# Reshaping a nanobody against the ribonuclease VapC

The starting design was a 113-residue nanobody (VHH) set against a largely helical face of the ribonuclease VapC from Actinomycetes. Residues are numbered sequentially along each chain, not by an antibody scheme.

Target sequence: MIVDTSAVIAILFFEPEADEFFDHLASERAVMSAASYVECSVVTDRATTDRFRRPVNPSDLRAYTRRAVDRIVTDLDILISPVTREQADLARTAHRLYGAGSGSPARLNFGDCFSYALAKDTDQPLLYKGTDFDHTDVRIFRR

Starting nanobody: DVQLQASGGGSVQAGGSLRLSCVASQNISDFFEMGWYRQVPGSQRERVALIGVLMAYYAGSVEGRFTISRDNAKNSIYLQMNNLKPEDSAVYYCRAPHKRRYWGQGTQVTVSS

Computed backbone of the complex, before any changes:
């Protein structure tokens, strides 16, 4: 299965879906786009900056958030797949069809387009939180 | 495989305190999270308190009364339960989702009115 950033973030922050997402990731081979892996760190940095007003050492906080993301990726054996040219083309198409300003209710952001692209390129279902991908033609992992 | 041993349950009157302990068979620094769940007969296990790399989580019903902590040197996590209420009566399980889900044996907590 392909895993979007939103599923990893749900686990990191103990969201209601966390246990369900963990069970899926632990029982099946999971692959994440390298772009989504970067997005995990960007989102985690932002969320922890919002919670930790004026940390003693900001670079230590960033190192801490990197370890948190990498712990999940390592422990769940999530394979990080490089973004290929073919995937970049699929991501450009995803943004045209489903991105902001496209008229689609999906309203995929930049990071979503790479999760979409990897799922389409590999013909695998996508694990994600929320409803954005419900309005696309990607196979979705539902339980 | 990881083995988890939960202990510290017992019977107390409402308003009392208990401290649960969970000891792991391997280094708990290897787990991205550990925590406590509880189960009342006929219901599913529910989240009580979790401790991860970034933060701790508490169920709304226990926030402010329960405190989760970890001690890497003793390879353990703890749940300090204060101001206990009859609705806190359950079997308490510790869990460690590291590469797969691991559960300890439960420890019974009984809070009488």
């Amino acid at each position: 299965m392909i895993v979007d950033t939103s599923a990893v973030i749900a686990i990191l922050f103990f969201e209601p879906e966390a246990d369900e997402f963990f069970d899926h990731l632990a029982s099946e081979r999971a692959v994440m786009s390298a772009a989504s892996y970067v997005e995990c760190s960007v989102v985690t940095d932002r969320a922890t900056t919002d919670r930790f007003r004026r940390p003693v050492n900001p670079s230590d906080l960033r190192a801490y958030t990197r370890r948190a993301v990498d712990r999940i990726v390592t422990d769940l054996d999530i394979l990080i797949s490089p973004v290929t040219r073919e995937q970049a083309d699929l991501a450009r198409t995803a943004h045209r069809l489903y991105g902001a300003g496209s008229g689609s209710p999906a309203r995929l952001n930049f990071g979503d387009c790479f999760s979409y692209a990897l799922a389409k390129d590999t013909d695998q279902p996508l694990l994600y939180k929320g409803t954005d991908f419900d309005h696309t033609d990607v196979r979705i992992f539902r339980r | 495989d990881v083995q988890l041993q939960a202990s510290g349950g017992g019977s107390v009157q409402a308003g009392g305190s208990l401290r649960l302990s969970c000891v792991a068979s391997q280094n708990i620094s290897d787990f991205f999270e550990m925590g406590w769940y509880r189960q009342v007969p006929g219901s599913q296990r529910e989240r009580v308190a979790l401790i991860g790399v970034l933060m701790a989580y508490y169920a709304g019903s226990v926030e402010g009364r329960f405190t989760i902590s970890r001690d890497n040197a003793k390879n353990s996590i703890y749940l300090q339960m204060n101001n206990l209420k009859p609705e806190d009566s359950a079997v308490y399980y510790c869990r460690a989702p590291h590469k797969r889900r691991y559960w300890g044996q439960g420890t019974q907590v009984t809070v009488s009115s």

In CDR1, the binder's F32 lay against target I11, F22, R71, I72 and D75. CDR2 gathered around target F14, with L54 reaching across to target Y64, T65 and A68. CDR3 covered target F22 and D75, while its R95 and R101 formed salt bridges with target D19 and D23, respectively. Framework residues Y37 and R47 added hydrogen bonds to target D19 and the F14 backbone.

All structures and changes in binding described here were computed from modelled interfaces, not measured. Each step was compared with the parent sequence, the best design up to that point.

## Step 1: F31L and L54Q

F31 in CDR1 only grazed target R71 and D75, whereas L54 in CDR2 was packed against target F13, T48, Y64, T65 and A68. The pair was predicted to be severely damaging and was dropped. The variant had no reliable pose, so its contacts could not be read. Putting a polar amide on that largely nonpolar patch was a plausible cause.

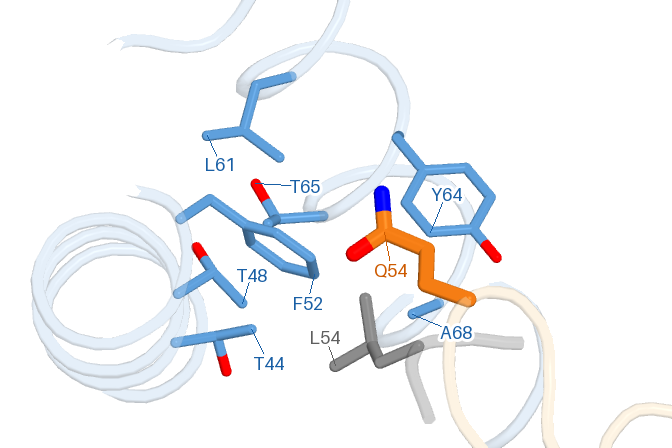
L54Q near target Y64, T65 and A68, with the variant laid onto the parent's pose; in close-ups, old side chains are gray, new ones orange and target residues blue. In every panel, a dashed line is a polar contact in that particular model; the text goes by what most predictions agree on, which may be fewer bonds.

## Step 2: G52N and H98K

G52 in CDR2 scarcely reached target F14, and H98 in CDR3 hydrogen-bonded to target D75. Together the mutations were predicted to be strongly advantageous, and the variant became the parent sequence.

N52 packed against target F14 and hydrogen-bonded to the L12 backbone, which glycine had no side chain to do. K98 rested on target D75, and the binder's F32 and K99 gained hydrogen bonds to target D75 and L25. Filling the space at 52 and bringing a positive charge toward the aspartate may both have helped.

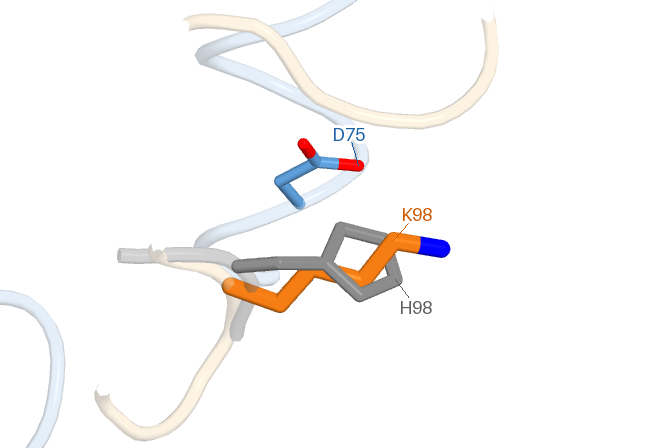
H98K beside target D75.

## Step 3: F32E and R100L

F32 covered target I11, F22, R71, I72 and D75, while R100 in CDR3 merely brushed target F22. The prediction was heavily damaging, so the parent sequence stayed.

E32 formed a salt bridge with target R71 but gave up the packing, and L100 found no lasting contact. The binder's K99 also lost its hold on target L25, A26 and D75. An exposed ion pair was probably poor compensation for buried nonpolar surface.

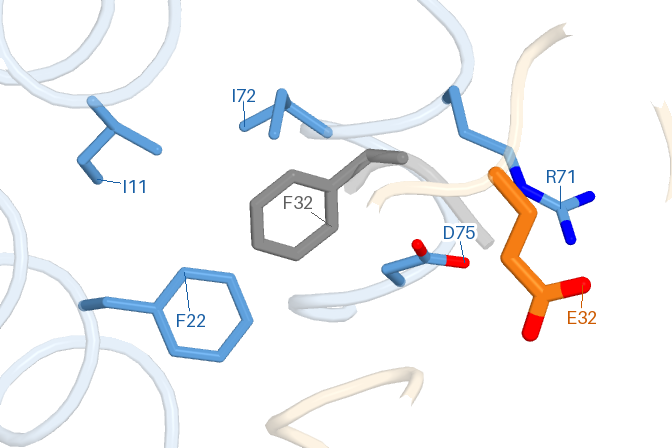
F32E among target I11, F22, R71, I72 and D75.

## Step 4: F32L and K99W

F32 was changed again, now with K99 in CDR3, which hydrogen-bonded to the backbone of target L25, D75 and L76 and lay against A26, L76 and D77. This combination was predicted to be highly damaging and was discarded.

L32 kept most of the phenylalanine's packing, though not with target I11, and lost the backbone hydrogen bond to D75. W99 made no steady contact. The lysine looked like the greater loss, since a rigid indole cannot easily copy its reach and hydrogen bonding.

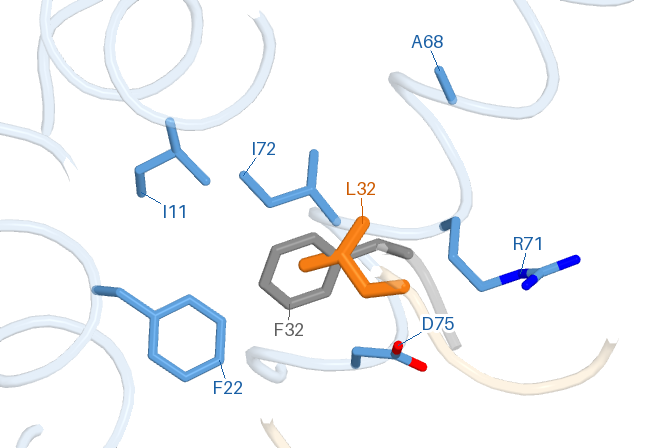
F32L with target I11, F22, R71, I72 and D75.

## Step 5: F32L, V53D, A56S and K98D

Alongside F32 in its nonpolar site, this step changed V53, which sat on target Y64 and A68; A56, at the fringe of target F14; and K98, on target D75. The set was predicted to be damaging and was not kept.

D53 gained a salt bridge to target R71 and a backbone hydrogen bond to Y64, but S56 held no contact. Both L32 and D98 came away from target D75. Repulsion between the aspartates may have contributed, although no mutation could be singled out.

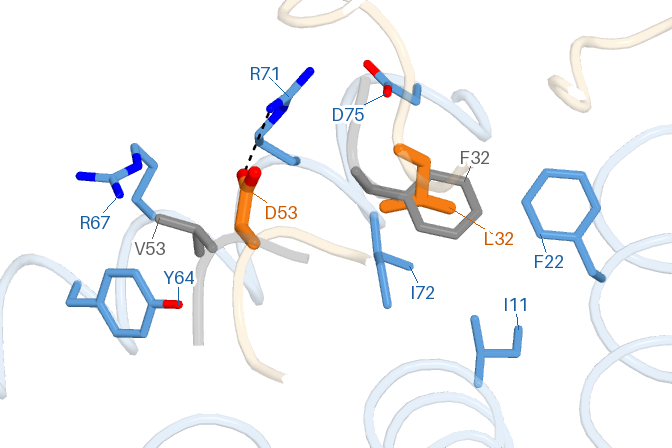
F32L and V53D with target F22, Y64, R71 and I72.

## Step 6: V53T and Y57A

These CDR2 mutations replaced V53, against target Y64 and A68, and Y57, against target F14. The change was predicted to be damaging, leaving the parent sequence in place.

T53 only skimmed its former partners. A57 still met target F14, but the framework's Y37 lost its hydrogen bond to target D19. Exchanging a methyl for a hydroxyl and removing a ring probably thinned the hydrophobic contact.

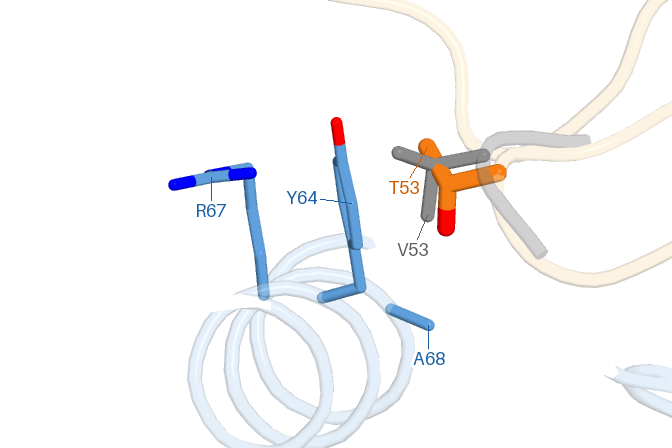
V53T near target Y64, R67 and A68.

## Step 7: Y57D and K99E

Y57 leaned on target F14, and K99 was bonded to the target backbone at L25, D75 and L76. Making both acidic was predicted to be very damaging, and neither mutation was retained.

D57 remained against target F14, E99 had no stable partner, and the framework's Y37 and R47 lost hydrogen bonds to target D19 and F14. A carboxylate suits an aromatic face poorly and cannot donate to backbone carbonyls, so either mutation could have hurt.

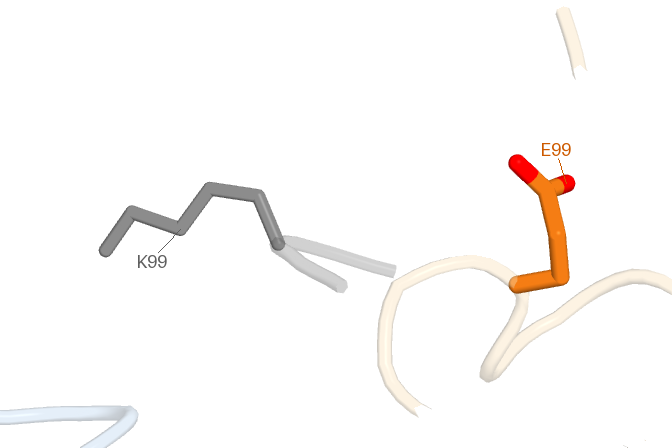
K99E with the parent laid onto the variant's pose, and no target residue close enough to be drawn.

## Step 8: D30H and N52F

D30 in CDR1 lay at the margin of target R71 and D75, while N52 touched target F14 and hydrogen-bonded to the L12 backbone. The calculation predicted a severely damaging effect, and the variant was set aside.

No dependable pose emerged. Phenylalanine cannot make the asparagine's side-chain hydrogen bond and may have been too bulky, but that remained conjecture.

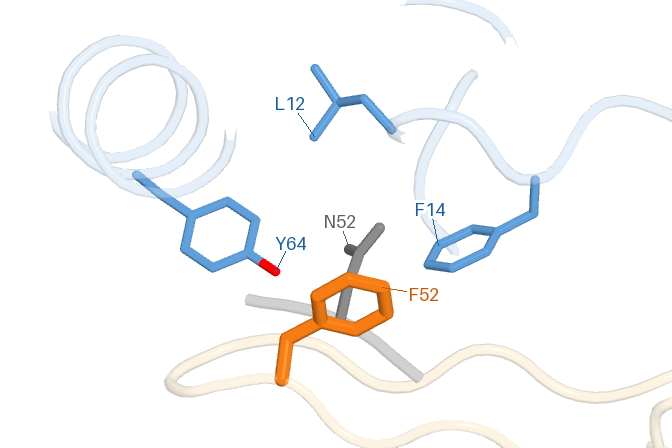
N52F with target L12, F14 and Y64.

## Step 9: D30I and P97G

D30 was still only loosely associated with target R71 and D75, and P97 in CDR3 rested on target F22. These mutations were predicted to be tolerated, with no real gain, so they were not carried forward.

I30 made a backbone hydrogen bond to target R71, while G97 lost the F22 contact. The binder's F32 traded packing on target R71 for L12. Gains and losses may have roughly cancelled.

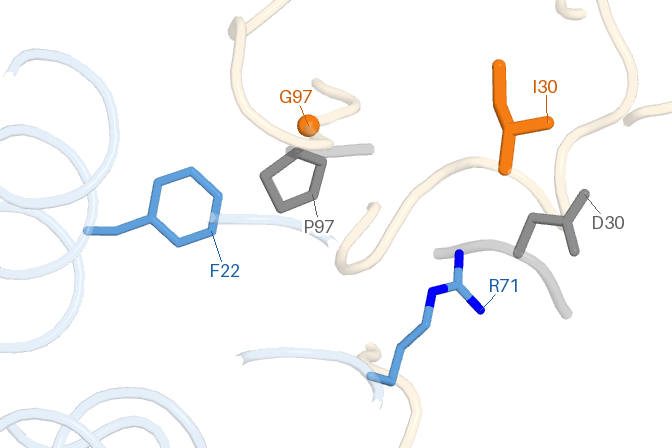
D30I and P97G with target R71 and F22.

## Step 10: F31L and P97L

F31 hardly engaged target R71 and D75, and P97 sat against target F22. Leucine at both positions was predicted to be advantageous, giving a new parent sequence.

L97 packed on target F22, L31 had no steady contact, and some binder contacts with target L12 and D75 disappeared. The contacts did not explain the gain, though leucine may fit the F22 ring better than proline. The presence of F31L here also pointed to L54Q as the likelier problem in step 1.

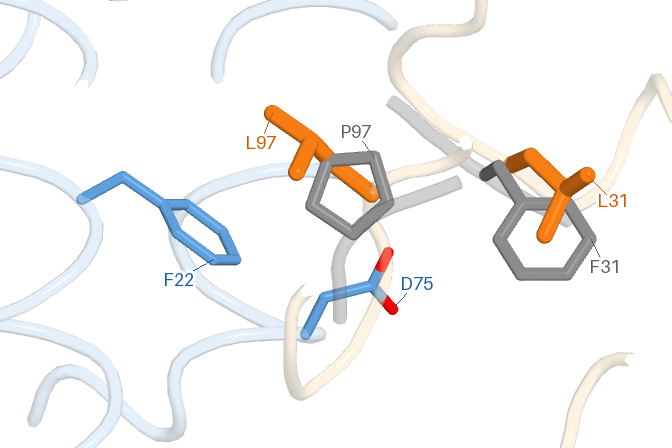
P97L and F31L with target F22 and D75.

## Step 11: M55I and R101A

M55 in CDR2 packed against target F13 and F14. R101 in CDR3 lay on target F22, paired with D23 and hydrogen-bonded to the D19 backbone. The pair was predicted to be tolerated but no better, and the parent sequence was unchanged.

I55 preserved both aromatic contacts, whereas A101 barely reached target F22. Either the arginine's interactions were worth less than they appeared, or isoleucine offset their loss.

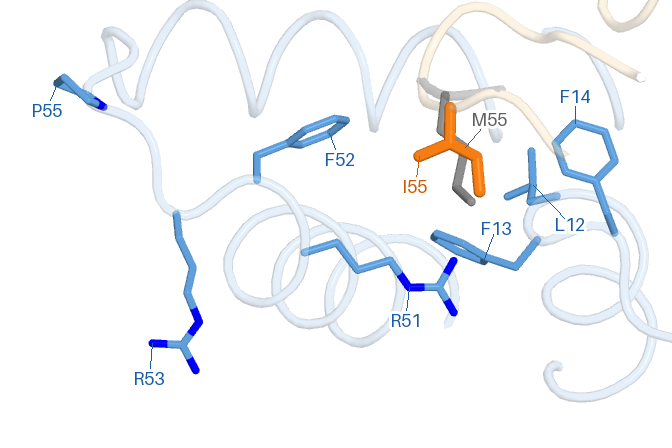
M55I beside target L12, F13 and F14.

## Step 12: F32Y, L54F, Y57F and R95N

F32 occupied its site by target F22 and I72, L54 contacted target T48, Y64, T65 and A68, Y57 met target F14, and R95 paired with target D19. Changing all four was predicted to be strongly damaging, and none was kept.

The pose shifted. Y32 touched only target L12 and I72, while F54 left target T48 and Y64 for L12, F13 and T44. F57 stayed on target F14, but the salt bridges from binder positions 30, 95 and 101 were lost. Larger side chains may have displaced the binder just as a charged anchor was removed.

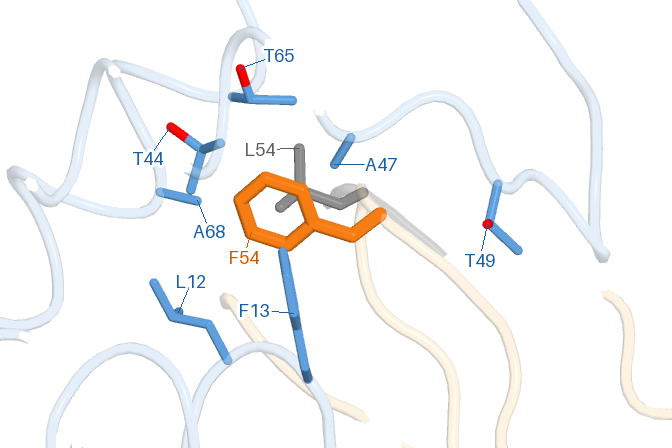
L54F among target L12, F13, T44, T65 and A68.

## Step 13: I51T and L97V

I51 in CDR2 was peripheral to target F14, and L97 packed on target F22. The variant was dropped, its mutations predicted to be damaging.

Both new residues kept similar contacts, but the binder's F32 came off target F22 and D75, and D30 lost its salt bridge with target R71. The shorter valine may have supported the neighbouring loop less well, or threonine may have unsettled CDR2.

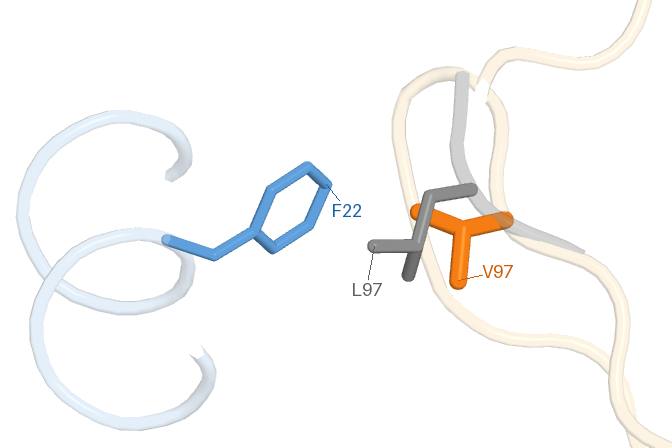
L97V against target F22.

## Step 14: E33L, M55S, A56T and Y58S

E33 in CDR1 touched target F14, and M55 covered target F13 and F14. A56 only skirted target F14, and Y58 had no regular partner. This group was predicted to be heavily damaging and was rejected.

L33 still packed on target F14, and T56 and S58 remained marginal or out of contact. S55 retained only glancing contacts, so uncovering the target's phenylalanines was the most visible explanation.

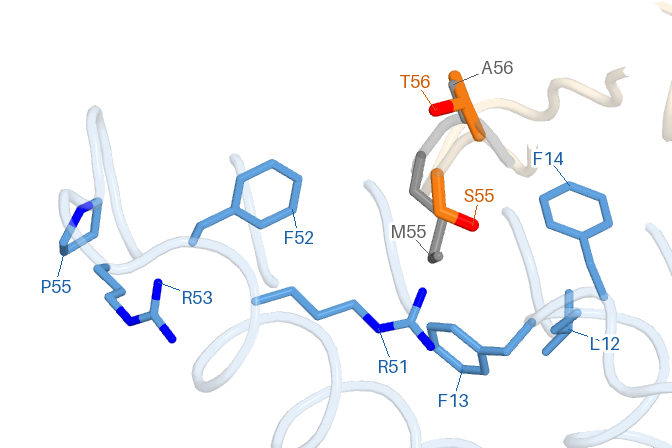
M55S and A56T near target L12, F13, F14 and R51.

## Step 15: S29L, F32I, E33S and M55I

S29 in CDR1 now just grazed target R71, and F32 spanned target I11, F22, R71, I72 and D75. E33 met target F14, and M55 both F13 and F14. The set was predicted to be advantageous and became the parent sequence.

L29 made a backbone hydrogen bond to target R67. I32 packed only on target R71 and I72, while S33 and I55 kept their predecessors' contacts. In CDR3, K98 gained a salt bridge with target D75, and K99 packed against it. The smaller residue at 32 may have made room for these lysines, and E33S removed a negative charge that had approached target D19 in several models. The credit belonged to the group.

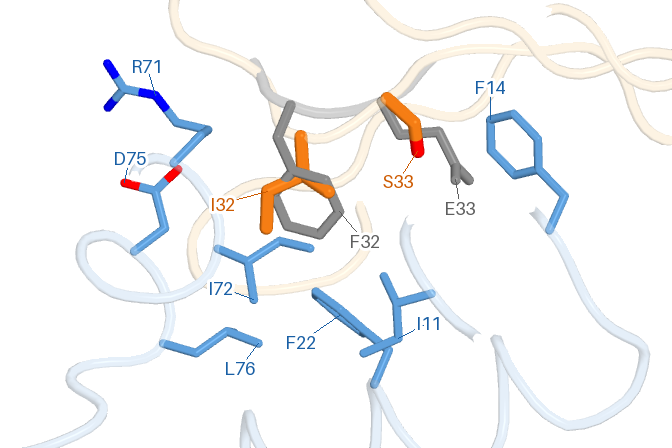
F32I and E33S with target F14, F22, R71, I72 and D75.

## Step 16: I51V and Y58K

I51 lay at the edge of target F14, and Y58 made no persistent contact. Both mutations together were predicted to be tolerated, without improvement, and were not adopted.

V51 and K58 stayed equally remote, although the binder's L29 lost its hydrogen bond to target R67. These positions seemed to contribute little direct contact.

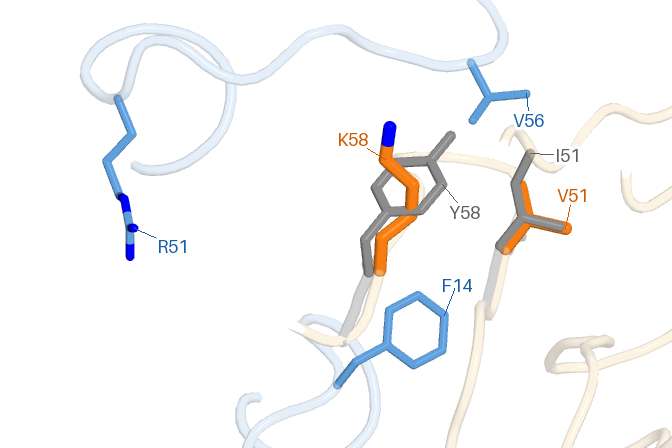
I51V and Y58K with target F14, R51 and V56.

## Step 17: L31R, I32Y, L50K and L97Y

L31 brushed target R71, I32 packed on target R71 and I72, L50 in CDR2 rested on target F14, and L97 on target F22. The predicted effect was severely damaging, and the parent sequence stood.

The new contacts looked attractive. Y32 hydrogen-bonded to target I11 and D75 and packed on I11, F22 and I72, while K50 and Y97 both bonded to target D19. R31 stayed marginal, and the binder's L29 and D30 lost their original links to target R67 and R71. The contacts did not account for so large a decline; crowding and the cost of burying polar groups were possible causes.

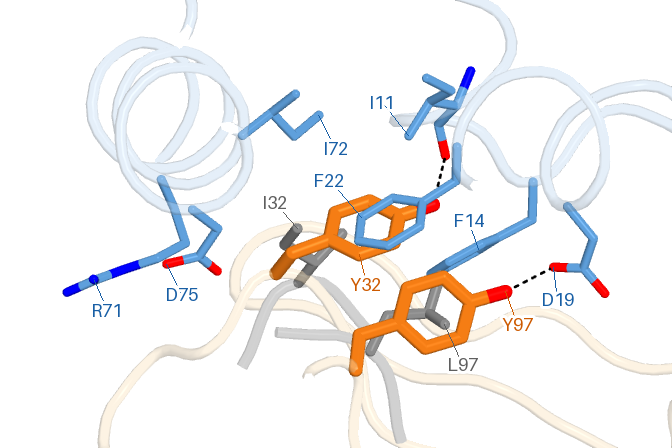
I32Y and L97Y with target I11, D19, F22, I72 and D75.

## The resulting design

The best design came from step 15 and carried S29L, F31L, F32I, E33S, G52N, M55I, P97L and H98K. It was predicted to bind far better than the start, with a confidently modelled interface.

Final nanobody: DVQLQASGGGSVQAGGSLRLSCVASQNILDLISMGWYRQVPGSQRERVALINVLIAYYAGSVEGRFTISRDNAKNSIYLQMNNLKPEDSAVYYCRALKKRRYWGQGTQVTVSS

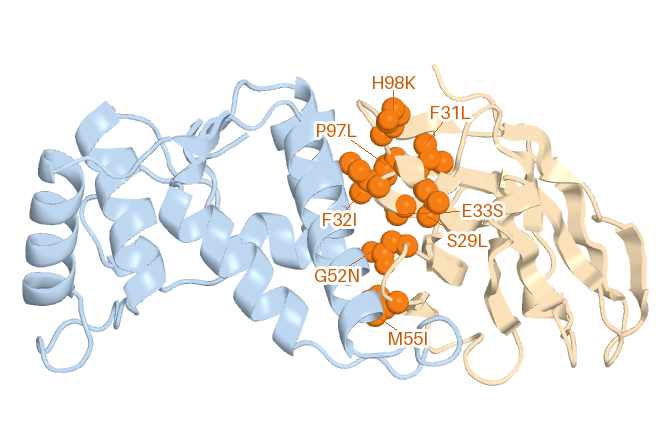
The whole final complex, with the target pale blue, the binder pale orange and side chains that differ from the start as orange spheres.

## What this target wants from a binder

The predictions favored nonpolar cover over the target's aromatic residues: binder L50, I55 and Y57 around F13 and F14, V53 and L54 against Y64 and A68, and L97 on F22. At binder position 52 they favored asparagine, which reached the target L12 backbone. Position 32, by target R71 and I72, did well with phenylalanine or, in company with other mutations, isoleucine.

Around that core, the favored charges complemented the target's. Binder R47 and R95 faced D19, K98 and K99 faced D75, and D30 faced R67 and R71. Binder positions 30, 51, 58 and 101 each accepted a substitution in at least one pairing.

The predictions disfavored variants with polar residues at binder positions 53 to 55, acids at 32, 57, 98 or 99, tyrosine at 32 or 97, or new aromatic rings at 52, 54 or 99. Because mutations always came in groups, these remain inferences about individual positions. Across the steps, a new salt bridge or hydrogen bond was no assurance of better predicted binding, especially when existing packing was given up.